Student: The target is a PemK/MazF family toxin from a type II toxin-antitoxin system of Bacillota: MKQSRVLFNQGDIVSIDFNPTKGHEQAGRRPAVVVSNEDYQKNIGMCLVCPITNTIREYPTHVILDDRTYTTGCVLCEQLRAIDPSARNTNFVEKMPFDLIDEVLDIIDSFFEVA

The starting design is a 70-residue minibinder: MTLAEAEALHEEIKRLVKNDALSIEQTEIAIARLQAAGMEANRRGDHAVLMVILRILRILKPYLRRKRAQ

Backbone model:
Amino acid sequence: MKQSRVLFNQGDIVSIDFNPTKGHEQAGRRPAVVVSNEDYQKNIGMCLVCPITNTIREYPTHVILDDRTYTTGCVLCEQLRAIDPSARNTNFVEKMPFDLIDEVLDIIDSFFEVA
Amino acid sequence: MTLAEAEALHEEIKRLVKNDALSIEQTEIAIARLQAAGMEANRRGDHAVLMVILRILRILKPYLRRKRAQ
């Protein structure tokens, strides 16, 4: 299987154009955190990401960002999606603190647990 | 924890989990120690160590859940 270049690491907060439209628009750009690992990206050529929203609420599948990041809001773990980082104008913003990315990964793991 | 130590631990944990050689208590202790090590590596900005610790935790946490379900 061909391997793709690794563009982003697990825990990177990135800015992504989720909804490109005609012309030059900024409405579709949103922050997101990369939750997939390097091997996934190498082998598949995609990143799995969770979007970050400025609408904060306490909800079991959300992780609220704190003052250690310039990015504000919460991570929507339940809105996990795949993106092609080379095709989406994806830009690195900053790294998510370890405890926050660890919590995000715990929540995602729980989606796949069986009793 | 140094990167070399984290990488060695990663290989050891893979072997122990494959052989089902950790008790529930041993797995819980390992997770707690790795979480503390991750917070320390985070404070000093050691991203290479952090990435390895995250990988080990993704092995140990599902393993613990499987053992508890037995």

Where do they meet?

Tutor: Binder helices 2 and 3 cover a site where the toxin's hydrophobic Phe98, Ile101 and Leu105 adjoin its acidic Asp102, Asp106, Asp109 and Glu113. All structures and outcomes here are computed, with no measurements behind them. Each candidate is compared with the template, the best design so far.

Student: What does L54N+K61R do?

Tutor: It underperforms in silico, with no reliable binding mode. In helix 3, Leu54 rests against target Phe98, Ile101 and Asp102, while Lys61 pairs with Asp102. Arginine keeps the charge, so polar asparagine in a greasy spot is the likelier culprit.

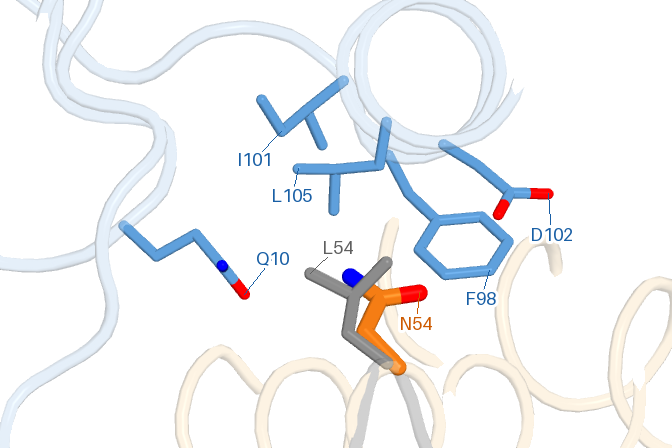
L54N is overlaid on the template's pose, old side chain gray and new orange, with target Gln10, Phe98, Ile101, Asp102 and Leu105 in blue. The close-ups each come from a single predicted structure, whose polar contacts are dashed; only those that persist from model to model count as bonds in the text.

Student: And H47D+M51N?

Tutor: Predicted affinity is higher, and this becomes the template. In helix 3, His47 merely leans on target Lys95, whereas Asp47 forms a salt bridge with it. Asn51 trades methionine's contact with target Gln10 for a hydrogen bond to Asn9. Either polar pairing could account for the gain.

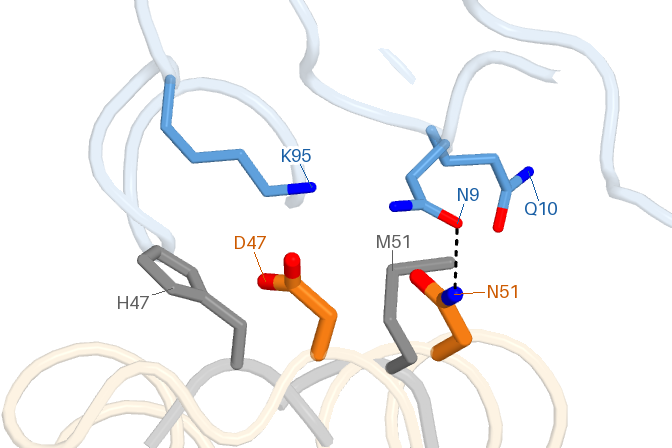
H47D+M51N is shown with target Asn9, Gln10 and Lys95.

Student: How does L57K+R65H fare?

Tutor: It is predicted to bind far more weakly, and its placement is uncertain. Binder Leu57 lies against target Phe98, and Arg65 pairs with target Glu113. The candidate probably adds charge where a hydrocarbon fits while removing it beside an acid.

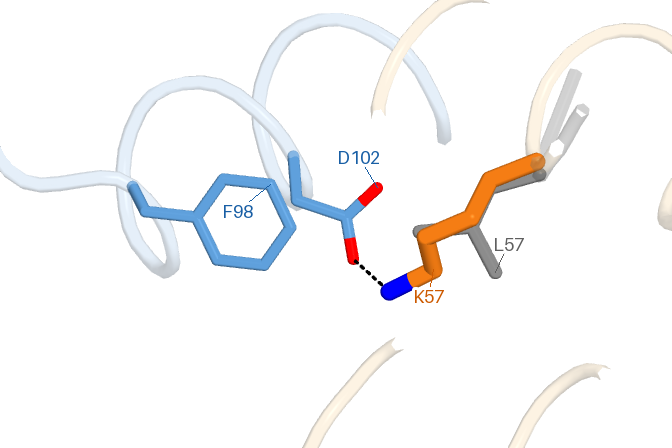
L57K is shown with target Phe98 and Asp102.

Student: What about G38I+N42R, in helix 2?

Tutor: That is expected to hurt badly. In the template, Gly38 grazes target Phe98 and Asn42 sits against it. Larger side chains may crowd the ring, though no dependable complex emerges to show this.

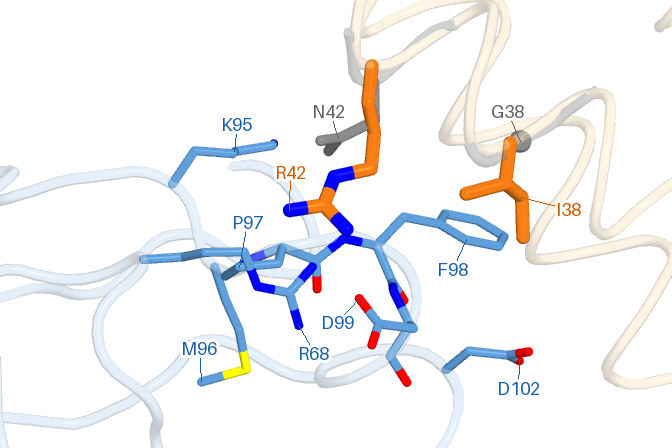
G38I+N42R is overlaid on the template's pose near target Lys95, Met96, Pro97, Phe98 and Asp99.

Student: What happens with D47P+R58E?

Tutor: It underperforms severely in silico, without a convincing pose. Binder Arg58 forms salt bridges with target Asp102, Asp106 and Asp109 and touches Leu105, so glutamate would face like charges. Proline also gives up the charge that pairs with target Lys95, and both changes may contribute.

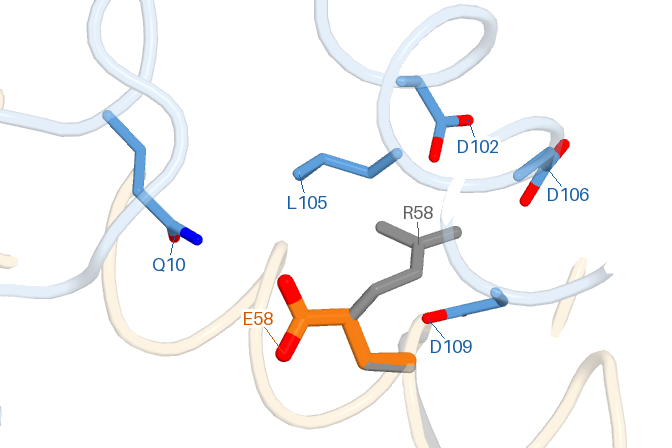
R58E is overlaid on the template's pose near target Asp102, Leu105, Asp106 and Asp109.

Student: And R55E+R58V?

Tutor: Predicted affinity is much lower, and the docking is unresolved. Arg55, in binder helix 3, pairs with target Asp39, which glutamate would likely repel. Valine, meanwhile, cannot replace Arg58's salt bridges.

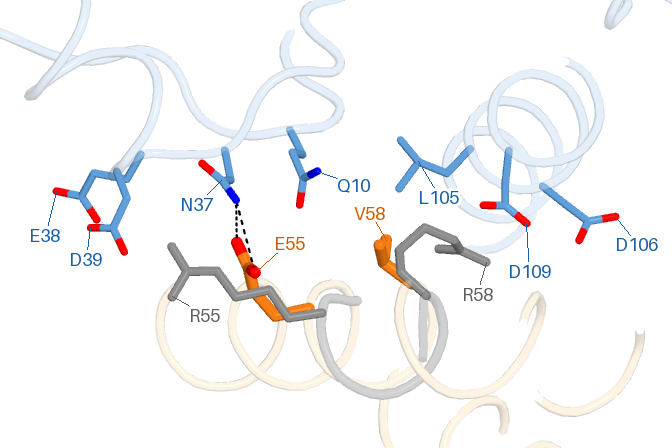
R55E+R58V is shown with target Glu38, Asp39, Leu105, Asp106 and Asp109.

Student: How about L50R+R58E?

Tutor: This too is predicted to be very harmful, leaving no trustworthy pose. Binder Leu50 contacts target Phe98, but since the charge reversal at 58 could explain the loss alone, we learn little about arginine at 50.

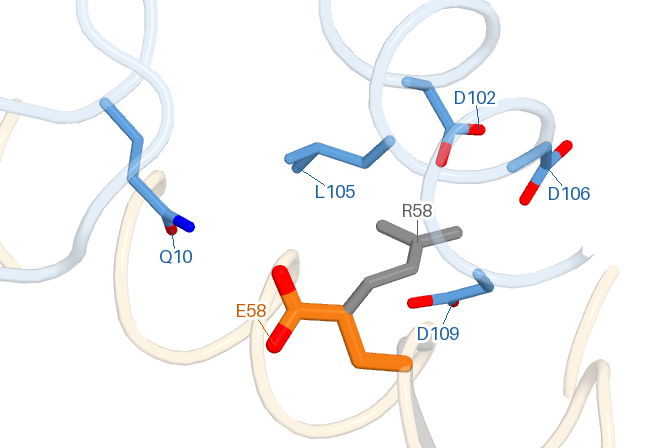
R58E from this candidate is overlaid on the template's pose beside target Asp102, Asp106 and Asp109.

Student: What comes of R55K+R65K?

Tutor: It outperforms the template in silico, and both lysines carry forward. They preserve the salt bridges to target Asp39 and Glu113, respectively. In helix 2, Gln35 gains contact with target Phe98, and Asn42 a hydrogen bond to the backbone of target Met96. The binder may settle more snugly, though neither substitution can be credited alone.

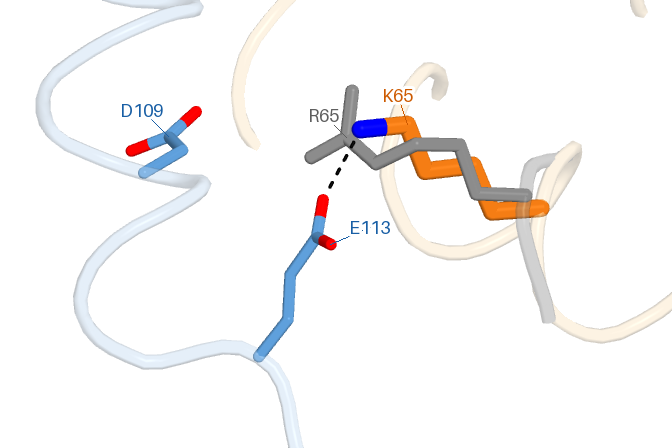
R65K is shown with target Asp109 and Glu113.

Student: What does L57F do by itself?

Tutor: It is predicted to bind much more weakly, with no clear placement. Leu57 fits against target Phe98, and a rigid, bulkier ring may not. Being hydrophobic is apparently not enough here.

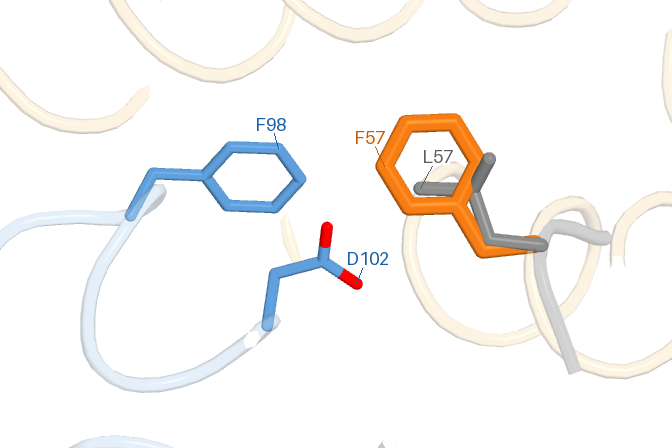
L57F is shown with target Phe98 and Asp102.

Student: And D47S?

Tutor: Predicted affinity is lower. Asp47 has a salt bridge to target Lys95 and a hydrogen bond to Asn9, while serine only brushes them. Binder Leu54 also loses touch with target Leu105. This suggests the carboxylate at 47 matters.

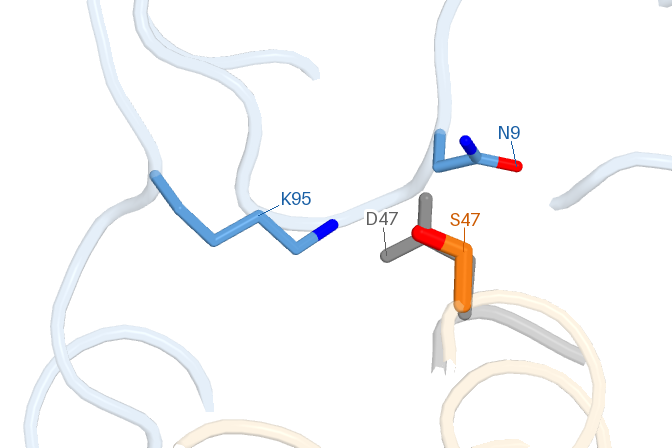
D47S is shown with target Asn9 and Lys95.

Student: How does K55R+R58K compare?

Tutor: It underperforms by a wide margin in silico and finds no settled pose, despite keeping both charges. Arginine at 55 pairs with target Asp39 in an earlier template, so suspicion falls on Lys58. Its compact charged tip may fail to span target Asp102, Asp106 and Asp109 as arginine's broad guanidinium does.

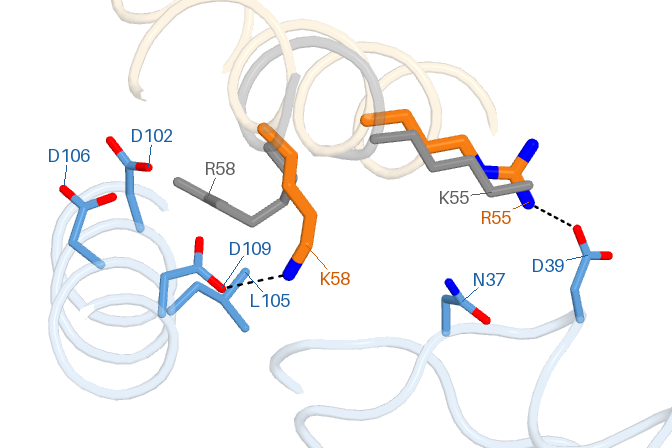
K55R+R58K is shown with target Asp39, Asp102, Asp106 and Asp109.

Student: What about L50E+R58F?

Tutor: Predicted affinity is about the same, so the template stays. Glu50 keeps leucine's contact with target Phe98, while Phe58 loses the salt bridges and only skims target Asp109. Binder Lys65 picks up that aspartate, and other contacts come and go. One substitution may be offsetting the other.

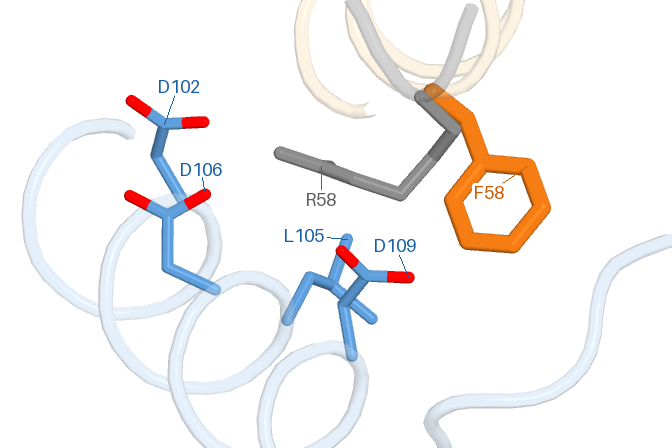
R58F is shown with target Asp102, Leu105, Asp106 and Asp109.

Student: And N42Q?

Tutor: It is predicted to be harmless but no advance, and is not kept. The longer amide retains the hydrogen bond to target Met96's backbone, adds one to Phe98's and touches Pro97. Binder Gln35 slips off Phe98, perhaps cancelling the benefit.

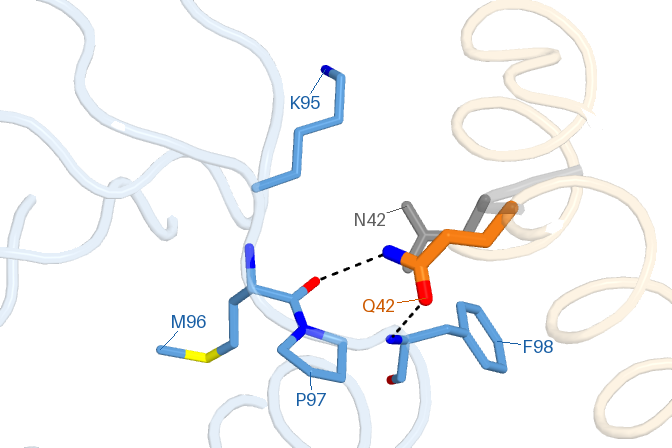
N42Q is shown with target Lys95, Met96, Pro97 and Phe98.

Student: What happens with Q35I+N42S?

Tutor: The pair is expected to hurt greatly. In the template, Gln35 and Asn42 both touch target Phe98 and hydrogen-bond to Asp102 and the Met96 backbone, respectively. The candidate docks differently, with Ile35 on target Pro60 and Ser42 on target Tyr59, so the amides may help hold helix 2 in register.

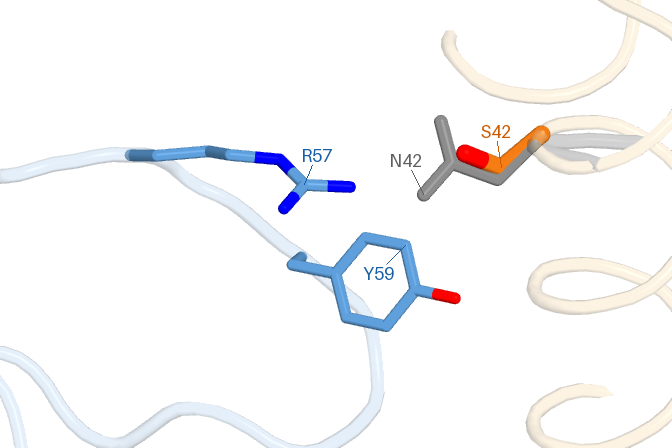
N42S is shown with target Arg57 and Tyr59, with the old binder overlaid on the new pose.

Student: How does N51S fare?

Tutor: It is predicted to bind more tightly and becomes the template. The hydrogen bond from position 51 moves from target Asn9 to Glu38, and binder Asp47 also loses its hydrogen bond to Asn9. A hydroxyl donating to a charged carboxylate may be the more favorable pairing.

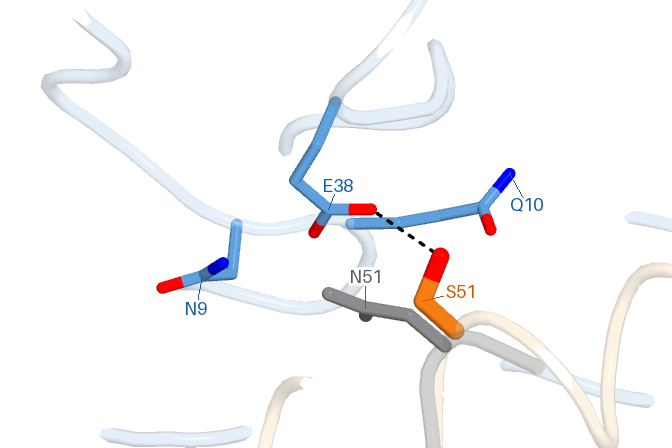
N51S is shown with target Asn9, Gln10 and Glu38.

Student: What about L54M?

Tutor: Predicted affinity is sharply lower. Leu54 nestles among target Gln10, Phe98 and Leu105, whereas methionine meets Phe98 and Ile101. Binder Gln35, Asn42 and Asp47 also lose or change contacts, suggesting that branched leucine seats the wider interface better than a flexible, unbranched chain.

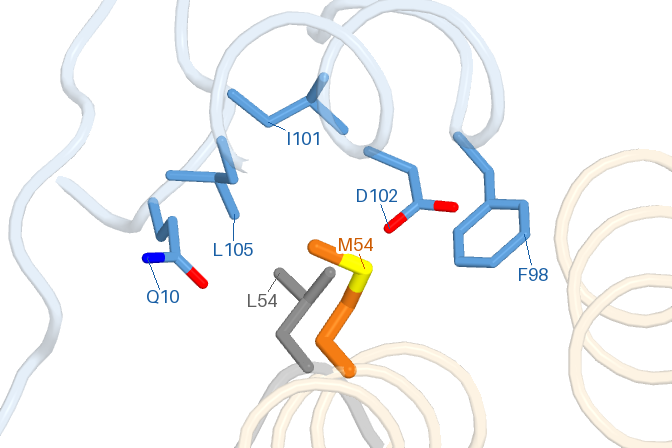
L54M is shown with target Gln10, Phe98, Ile101 and Leu105.

Student: And L50P+K55I?

Tutor: That candidate underperforms in silico. Pro50 still touches target Phe98, but Ile55 loses the salt bridge to target Asp39 and finds no lasting partner. Proline may also strain helix 3, and the effects cannot be separated.

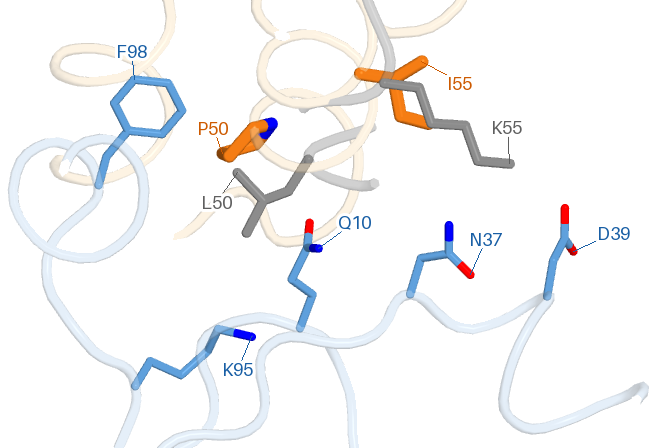
L50P+K55I is shown with target Asp39, Lys95 and Phe98.

Student: What does L50E do alone?

Tutor: It far outperforms the template in silico and is kept. Like leucine, Glu50 lies against target Phe98, while binder Asn42 gains contact with target Pro97 and binder Gln35 leaves Phe98. These contacts do not explain so large a gain. Attraction to target Lys95 is conceivable, but no such salt bridge appears. The result does suggest that Glu50 masks a cost of R58F when they come together.

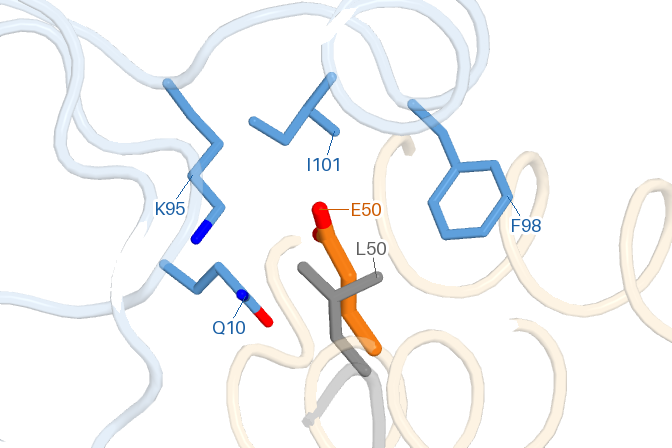
L50E is shown with target Gln10, Lys95, Phe98 and Ile101.

Student: Which design is best overall?

Tutor: This last one, which carries H47D+L50E+M51S+R55K+R65K relative to the start. It has a confidently modelled interface and is predicted to bind far more tightly than the starting design: MTLAEAEALHEEIKRLVKNDALSIEQTEIAIARLQAAGMEANRRGDDAVESVILKILRILKPYLKRKRAQ

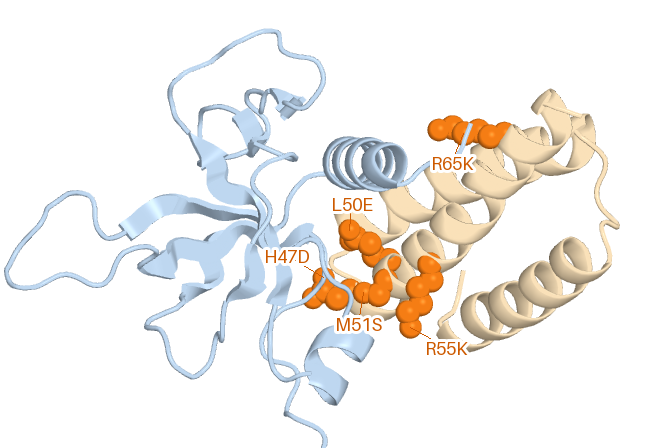
The final complex shows the target in pale blue and the binder in pale orange, with side chains that differ from the start as orange spheres.

Student: So what does this target want from a binder?

Tutor: The predictions favor a close fit around target Phe98, supplied by binder Met39, Ile53, Leu54 and Leu57, with leucine preferred at 54 and 57. Helix 2 appears best served by amides at 35 and 42, where position 42 accepts asparagine or glutamine to reach the target backbone.

They also favor matched charges: arginine at binder position 58 for target Asp102, Asp106 and Asp109, and lysines at 55, 61 and 65 for target Asp39, Asp102 and Glu113, respectively. Early in helix 3, they prefer aspartate at 47 for target Lys95, glutamate at 50, and serine at 51 for target Glu38.

They argue against methionine at 54, phenylalanine at 57 and serine at 47. Less certainly, because those substitutions come in pairs, they discourage replacing Arg58, putting polar side chains at 54 or 57, dropping the positive charge at 55 or 65, and crowding target Phe98 with bulky residues at 38 and 42.